The target is a tetratricopeptide repeat domain protein from Bacteroidota. Its site lies mainly on the N-terminal helices, where hydrophobic and aromatic side chains sit among charged ones, and the binder is a nanobody. All structures and outcomes here are predicted by a model, and none is measured.

Target sequence: MRELQQRVEAFPEDPFWPHALGLELMSQERWEEAEAAFREALRRDPRHHPTHYQLGILYEKLGREAEAIAILREGMHLAEDARDLALLRDFRSKLVLYLGLDES

Starting nanobody: QVQLVESGGGLVQPRGSLRLSCAASGFTESLIGMSWYRQAPGKEREMVSTILISDGPTNYSDSVKGRFTISRDNAKNTVYLHMNSLKPEDTAVYYCNAYTPRGDPWGQGTQVTVSS

Folding the sequences together gives this model.
């Protein structure tokens, strides 16, 4: 078992470790397993915005446009709630550039 | 493969500050993240802080939250641990560890000693 998987199990309420596992699985092009790890991170904390962003990238790469739009819009709302303008710009730019959507 | 070199350890007074560096070299494009661990004499190695290199999230153990900050300089492939409000119980050898698809290499360690 890899170090990251052990940490996922050792800290069952922390979204950080499933998110980290998702990143490693993406780097290995293991797309379904990466999605599952990222979804576990969001189950632990639905407001874990780095996971929203990475799922947006994953869904775009897989051509799953509706899912990419939904998760990126959710990330934008989290950035607005936190009043984090840099984060809002990151989510908005991703949504506008790749998917051609205006979230006004 | 990735090679890691720590530096910045030393002797410091209580409530002092210190910055550790972990320089990564080799195939750093495969880096997922980097951690600082520490091991005090007679104790097990424990995770102190982690940064995910590709997208930036950070994590801290409860014992160092609010006192330590992990950061990175992508231009230098270097991760830092900024240690403030140091206590004698922070005395340990500090190791960096990297997460990669091919393995999780360790640095050699750097000694941090907080005097009383």
């Amino acid at each position: 078992m890899r170090e990251l998987q052990q940490r996922v199990e050792a800290f069952p309420e922390d979204p950080f470790w499933p998110h980290a596992l998702g990143l490693e699985l993406m780097s290995q092009e293991r797309w379904e397993e990466a999605e599952a790890a990222f979804r576990e991170a969001l189950r632990r904390d639905p407001r874990h915005h780095p996971t929203h962003y990475q799922l947006g990238i994953l869904y775009e790469k897989l051509g799953r446009e509706a899912e990419a739009i939904a998760i990126l819009r959710e990330g934008m709302h989290l950035a607005e709630d936190a009043r984090d303008l840099a984060l809002l710009r990151d989510f908005r730019s991703k949504l506008v550039l790749y998917l051609g959507l205006d979230e006004s | 493969q990735v090679q890691l070199v720590e530096s910045g350890g030393g002797l410091v007074q209580p409530r002092g500050s210190l910055r550790l560096s972990c320089a990564a070299s080799g195939f750093t494009e495969s880096l997922i993240g980097m951690s600082w661990y520490r091991q005090a004499p007679g104790k097990e190695r424990e995770m102190v802080s982690t940064i995910l290199i590709s997208d930036g999230p950070t994590n801290y153990s409860d014992s160092v939250k609010g006192r330590f900050t992990i950061s990175r300089d992508n231009a230098k492939n270097t991760v830092y641990l900024h240690m403030n409000s140091l206590k004698p119980e922070d005395t340990a050898v500090y190791y960096c560890n990297a997460y990669t698809p091919r393995g999780d290499p360790w640095g050699q360690g750097t000694q941090v000693t907080v005097s009383s």

Numbering runs sequentially along each chain, without an antibody scheme. At the outset, the nanobody's CDR2 covers target Phe16, Trp17, Ala20 and Leu23, while its CDR3 meets Glu3 and Leu4. Each candidate carries edits to the incumbent, the best design so far, and is compared with it.

## Candidate 1: positions 52 and 58

Changing leucine 52 to arginine and threonine 58 to histidine, both in CDR2, makes predicted affinity far lower. The model cannot place this candidate with confidence. In the incumbent, Leu52 rests against target Phe16, Ala20 and Leu23, whereas Thr58 only grazes Phe16. A long, charged side chain probably suits that nonpolar patch poorly, although the histidine may contribute too.

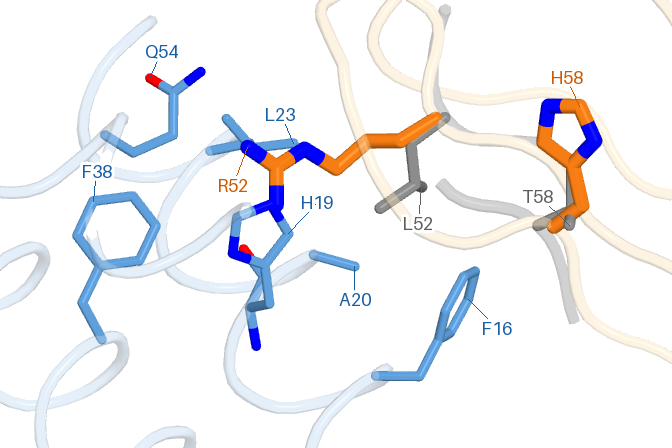
Leucine 52 to arginine and threonine 58 to histidine, laid onto the incumbent's pose near target Phe16, Ala20 and Leu23, with old side chains gray, new ones orange and target residues blue. In every panel, a dashed line is a polar contact in that particular model; the description keeps to bonds found in a majority of the models.

## Candidate 2: position 55

The edit of aspartate 55 to glycine in CDR2 is predicted to weaken binding greatly. Asp55 hydrogen-bonds to target His19 and Gln54 and lies against Leu23. Glycine has no side chain to do either job, which plausibly explains why no reliable complex emerges.

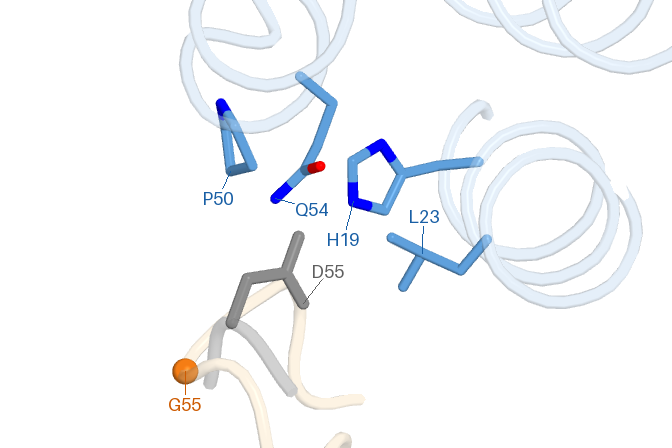
Aspartate 55 to glycine, overlaid on the incumbent's pose beside target His19, Leu23 and Gln54.

## Candidate 3: positions 52 and 59

With leucine 52 to phenylalanine and asparagine 59 to aspartate, the nanobody is much less likely to bind, by the model. Its position on the target becomes uncertain. Phenylalanine keeps position 52 hydrophobic but may be too bulky beside target Phe16 and Ala20. Asn59, also in CDR2, hydrogen-bonds to target Asp14, so aspartate would bring like charges together. Either edit could be responsible.

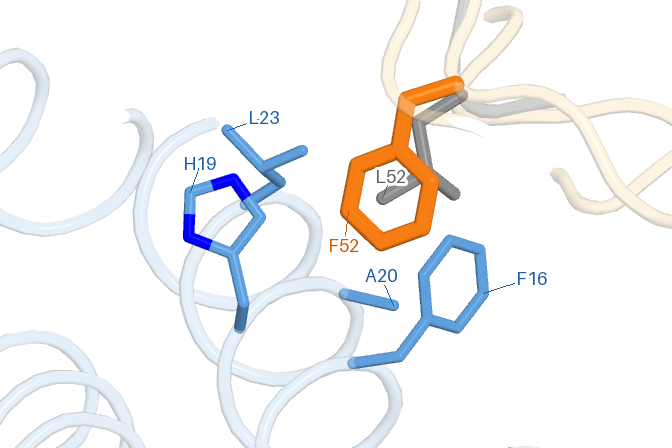
Leucine 52 to phenylalanine, set on the incumbent's pose among target Phe16, His19, Ala20 and Leu23.

## Candidate 4: positions 55 and 101

Predicted affinity is far lower after aspartate 55 to glutamate and proline 101 to glycine. No dependable pose results. Glutamate keeps the charge but extends it, perhaps overshooting target His19 and Gln54. Pro101 in CDR3 only brushes target Glu24, Ser27 and Gln28, though replacing its rigid ring with glycine could loosen the loop. This candidate cannot separate the two effects.

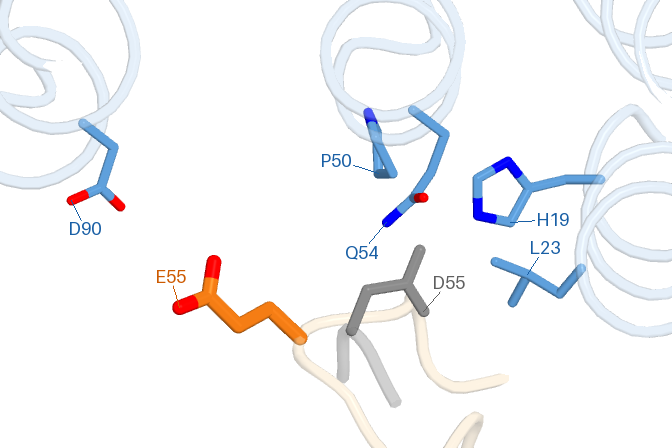
Aspartate 55 to glutamate, superimposed on the incumbent's pose near target His19, Leu23 and Gln54.

## Candidate 5: position 101

Changing proline 101 to isoleucine is predicted to weaken binding. Isoleucine settles against target Ser27 and Gln28, which proline scarcely reaches, so added contact does not account for the result. A hydrophobic group may gain little from these polar neighbors, while CDR3 loses proline's restraint on its backbone.

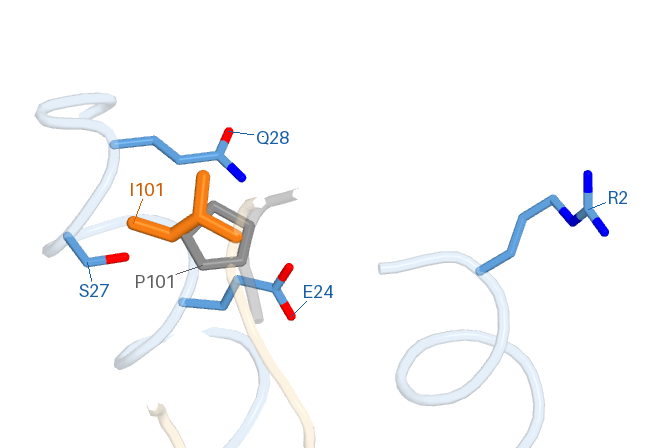
Proline 101 to isoleucine, with target Glu24, Ser27 and Gln28.

## Candidate 6: position 55

On its own, aspartate 55 to glutamate makes the nanobody much less likely to bind, by the model. The pose is again unresolved, so this edit would suffice to explain candidate 4. Keeping the negative charge is not enough. Together with the glycine result, this suggests that the hydrogen bonding around target His19 needs a carboxylate at aspartate's particular reach.

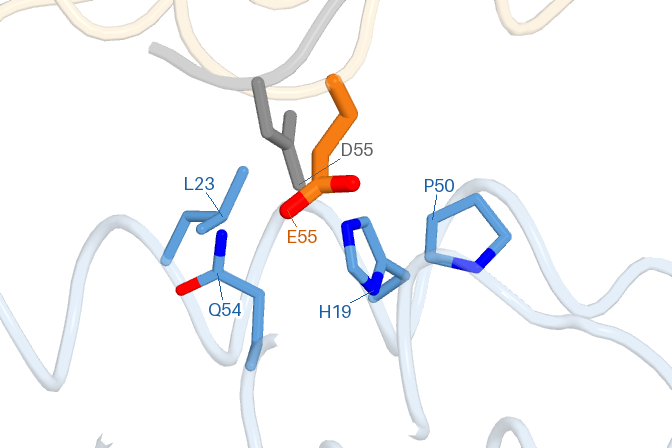
Aspartate 55 to glutamate, placed on the incumbent's pose with target His19, Leu23, Pro50 and Gln54.

## Candidate 7: positions 33 and 99

Glycine 33 to alanine in CDR1 and tyrosine 99 to leucine in CDR3 together give higher predicted affinity. Gly33 has no persistent contact, but alanine's methyl group meets target Trp17. Leu99 keeps tyrosine's contacts with target Glu3 and Leu4 and adds Arg7, whose aliphatic stem can suit a nonpolar partner.

The surroundings also rearrange. The nanobody's Pro101 forms a backbone hydrogen bond with target Met1, and its Asp104 gains a salt bridge to Arg7 while approaching the like charge of Glu3. Framework Tyr37 gives up its hydrogen bond and packing with target Arg7, and Leu52 leaves target Leu23. The smaller leucine may let CDR3 seat more closely, but neither edit can be credited alone. Both carry forward in the new incumbent.

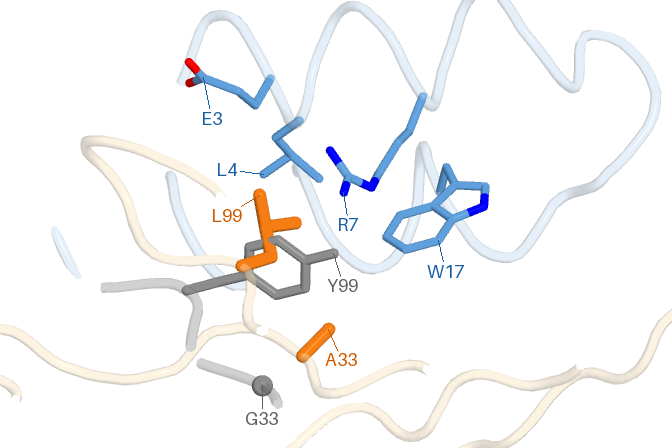
Tyrosine 99 to leucine and glycine 33 to alanine, with target Glu3, Leu4, Arg7 and Trp17.

## Candidate 8: positions 52 and 99

The pairing of leucine 52 to tyrosine with leucine 99 to glutamate is predicted to weaken binding severely. The model settles on no clear arrangement. Tyrosine may crowd target Phe16 and Ala20, while glutamate puts a charge against target Leu4 and near Glu3. Any attraction to Arg7 apparently fails to compensate.

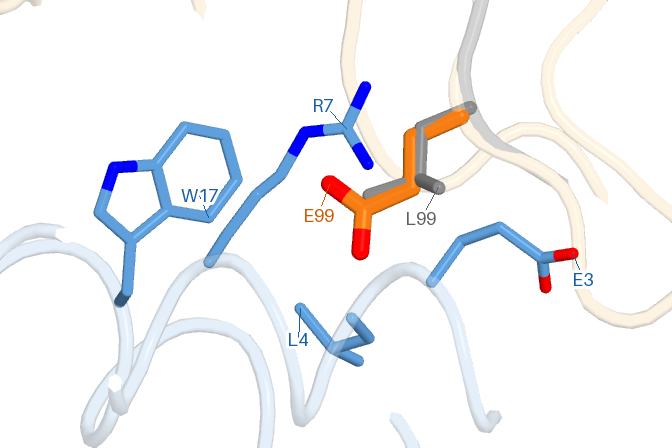
Leucine 99 to glutamate, overlaid on the incumbent's pose near target Glu3, Leu4 and Arg7.

## Candidate 9: positions 55 and 104

After aspartate 55 to serine and aspartate 104 to arginine, predicted affinity is much lower. The complex is too uncertain for new contacts to be read. Serine is shorter and uncharged, and may not reproduce Asp55's bond to target His19. In CDR3, arginine could complement target Glu3, but would replace the salt bridge to Arg7 with repulsion. Both edits are plausible causes.

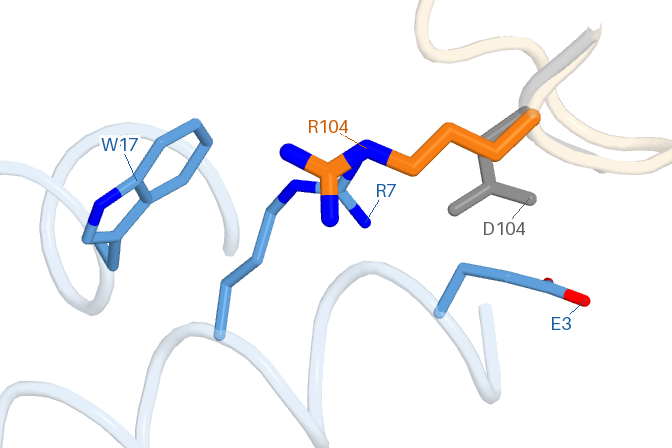
Aspartate 104 to arginine, set on the incumbent's pose beside target Glu3, Arg7 and Trp17.

## Candidate 10: positions 52 and 104

A candidate with leucine 52 to proline and aspartate 104 to phenylalanine is far less likely to bind, by the model. It has no well-defined placement. Proline shortens the side chain facing target Phe16 and Ala20 and may distort the CDR2 backbone. Phenylalanine removes the like charge near target Glu3, but cannot form a salt bridge with Arg7. Their separate costs are unknown.

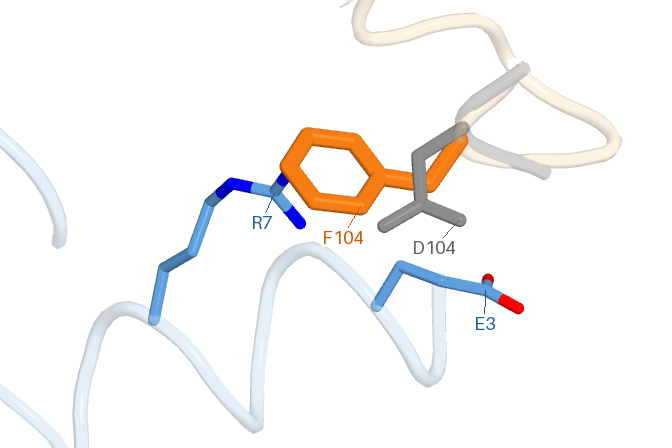
Aspartate 104 to phenylalanine, superimposed on the incumbent's pose with target Glu3 and Arg7.

## Candidate 11: positions 52 and 99

Predicted affinity is far lower with leucine 52 to glutamine and leucine 99 to aspartate. Both edits put polar groups where leucines cover nonpolar surface, at target Phe16 and Leu4 respectively, and the model loses confidence in the pose. Burying such groups costs them their hydration, a likely penalty here. Every replacement of Leu52 so far comes with a second edit, however, so the case for leucine is indirect.

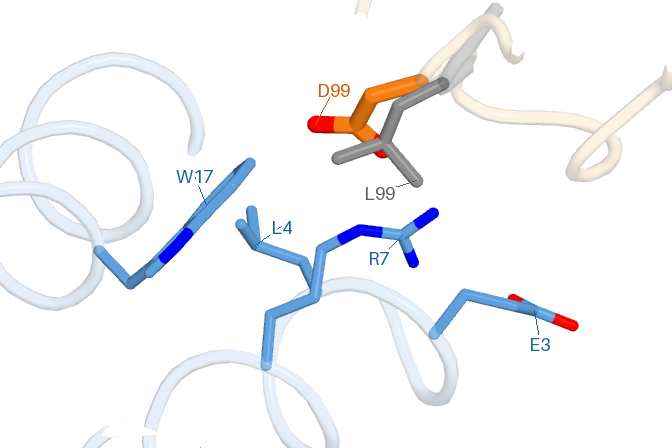
Leucine 99 to aspartate, laid onto the incumbent's pose near target Glu3, Leu4 and Arg7.

## Candidate 12: positions 99 and 104

Within CDR3, leucine 99 to alanine and aspartate 104 to tyrosine are predicted to weaken binding greatly. No trustworthy pose remains. Alanine is probably too short to span target Glu3, Leu4 and Arg7, and tyrosine offers Arg7 no opposite charge. The loss could come from packing, charge or both.

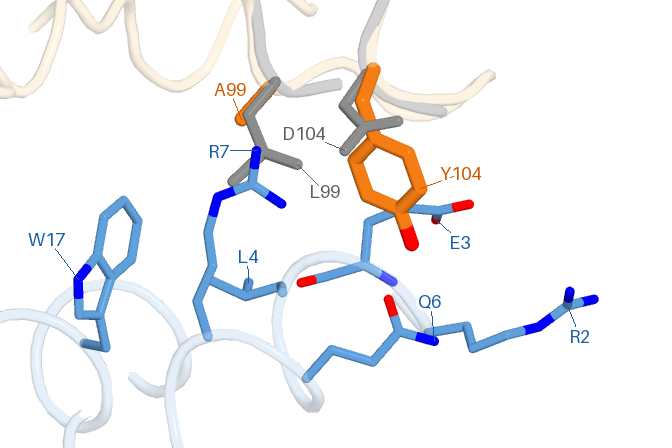
Aspartate 104 to tyrosine and leucine 99 to alanine, placed on the incumbent's pose near target Glu3, Leu4 and Arg7.

## Candidate 13: position 103

Changing glycine 103 to serine in CDR3 makes the nanobody less likely to bind, by the model. Glycine only skims target Glu3, and serine makes no lasting contact, so the contacts explain little. The loop may rely on a backbone conformation that glycine adopts more easily than other residues.

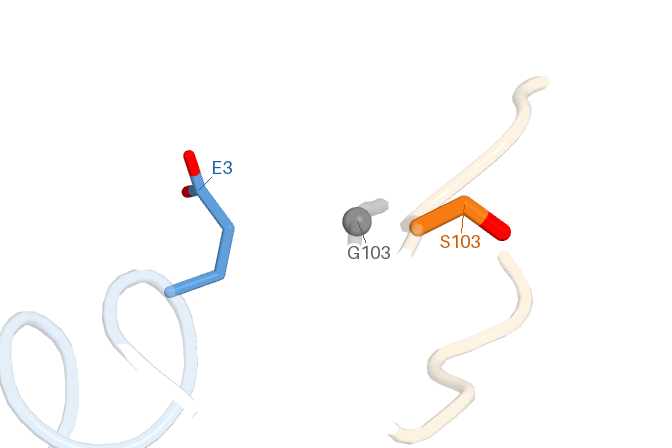
Glycine 103 to serine, beside target Glu3.

## Candidate 14: position 103

Glycine 103 to lysine gives lower predicted affinity. Although target Glu3 offers an opposite charge nearby, lysine does not steadily engage it or any other target residue. The same result from two quite different side chains supports the inference that this position mainly shapes the loop.

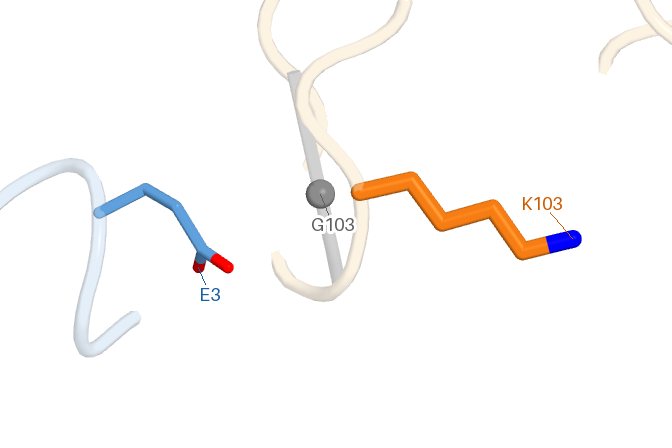
Glycine 103 to lysine, beside target Glu3.

## Candidate 15: position 50

The edit of threonine 50 to methionine in CDR2 is predicted to strengthen binding. Both residues lie against target Phe16 and Trp17, but methionine's longer, flexible side chain may fit those rings more fully.

The pose shifts as well. In the framework, Tyr37 gains a hydrogen bond to target Glu3, and Met47 comes against target Arg7 and Trp17. Meanwhile, Asp55 leaves target Leu23, Leu99 leaves target Glu3, and Asn97 in CDR3 loses a hydrogen bond to target Arg7. The benefit may therefore reflect the whole rearrangement. This candidate becomes the incumbent.

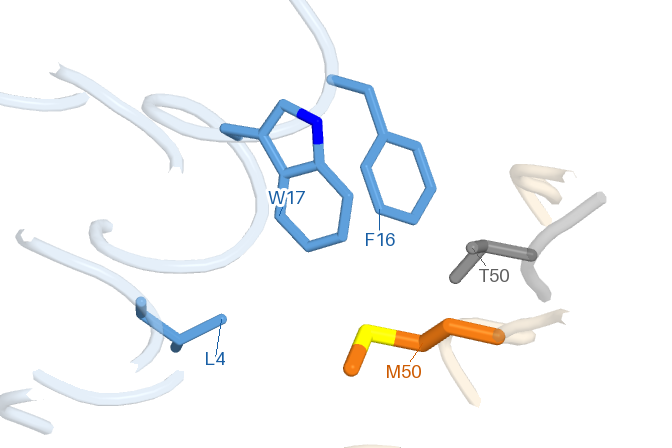
Threonine 50 to methionine, with target Leu4, Phe16 and Trp17.

## Candidate 16: positions 50 and 57

Predicted affinity is higher with methionine 50 to threonine and proline 57 to leucine, both in CDR2. Thr50 still meets target Phe16 and Trp17. Leu57 retains proline's contacts with target Phe16 and Pro50 and also reaches His19. The pose shifts again, restoring the contacts lost in candidate 15 and giving up the framework contacts gained there.

Because position 50 reverts, this design differs from candidate 7 only by Leu57, and it surpasses that design by way of candidate 15. The advance over candidate 7 thus belongs to leucine, probably through fuller coverage of the target's rings. The combination of Met50 and Leu57 is untested. Thr50 and Leu57 carry forward in the new incumbent.

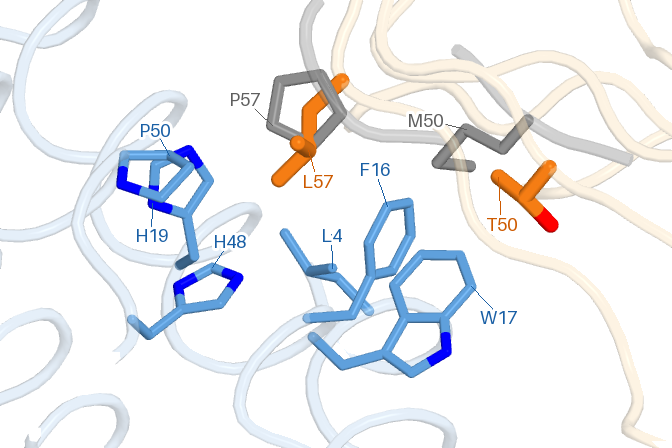
Proline 57 to leucine and methionine 50 to threonine, with target Phe16, Trp17, His19 and Pro50.

## Candidate 17: position 104

With aspartate 104 to lysine, the nanobody is far less likely to bind, by the model. Lysine turns the like-charge encounter with target Glu3 into a salt bridge, but forfeits the bridge to Arg7. This single edit suggests that pairing with Arg7 matters much more than relieving repulsion from Glu3. That reading also fits the candidates carrying arginine, phenylalanine or tyrosine here.

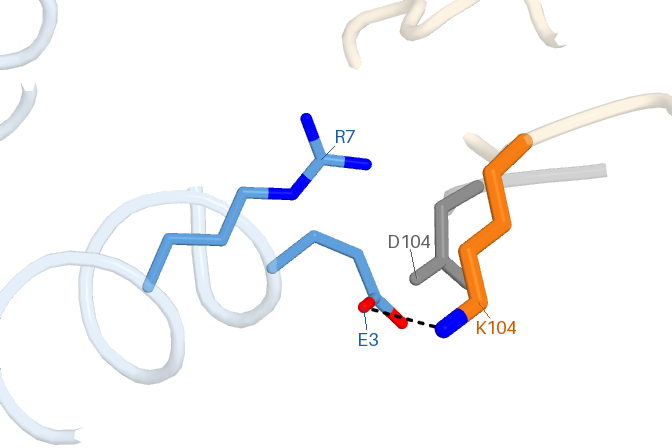
Aspartate 104 to lysine, with target Glu3 and Arg7.

## Candidate 18: positions 54 and 102

Serine 54 to alanine in CDR2 and arginine 102 to aspartate in CDR3 leave predicted affinity essentially unchanged. Alanine rests on target Leu23, which serine hardly reaches, while position 102 stays at the fringe of target Glu3 despite its reversed charge. Both positions appear peripheral, although opposing effects could cancel. The incumbent stays.

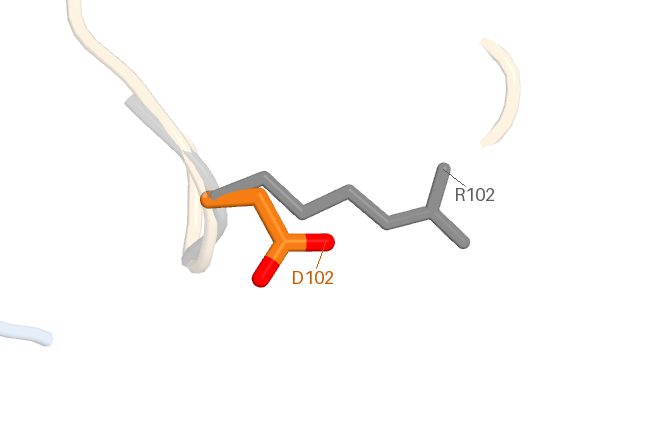
Arginine 102 to aspartate, with no target residue close enough to be drawn.

## The resulting design and the target's preferences

Candidate 16 is the best design overall, with a confidently modelled interface and far higher predicted affinity than the starting nanobody. It carries glycine 33 to alanine, proline 57 to leucine and tyrosine 99 to leucine.

Final nanobody: QVQLVESGGGLVQPRGSLRLSCAASGFTESLIAMSWYRQAPGKEREMVSTILISDGLTNYSDSVKGRFTISRDNAKNTVYLHMNSLKPEDTAVYYCNALTPRGDPWGQGTQVTVSS

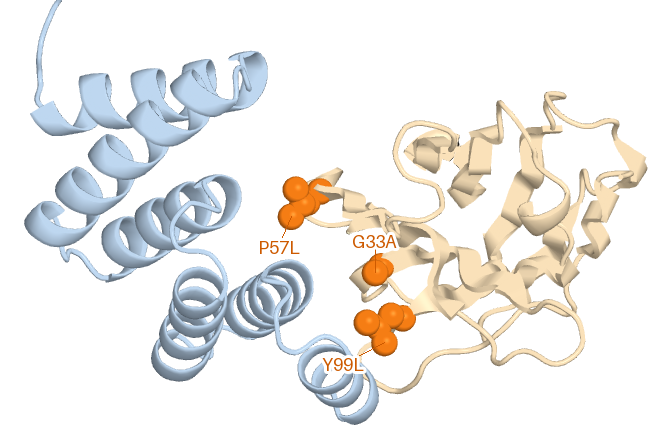
The whole final complex, with the target pale blue, the nanobody pale orange and the side chains that differ from the start as orange spheres.

The predictions favor mostly nonpolar coverage of the target surface around Phe16. Nanobody Leu52 and Leu57 provide it, supported by Asn59, while position 50 accepts threonine or methionine against target Phe16 and Trp17. Target Leu4 is covered by nanobody Ile32 and Leu99. The latter arrives together with Ala33, whose contact with target Trp17 is not among the final design's main ones.

The favored polar contacts are specific: aspartate at nanobody position 55 for target His19, and aspartate at 104 for target Arg7, which also bonds to nanobody Asn97. Pro101, whose backbone pairs with target Met1, and Gly103 appear to give CDR3 a suitable shape.

The predictions argue most directly against removing or lengthening the side chain at 55, reversing the charge at 104, and replacing Pro101 or Gly103. Less directly, since the evidence comes from paired edits, they disfavor polar, aromatic or proline residues at 52 and acidic or very small residues at 99.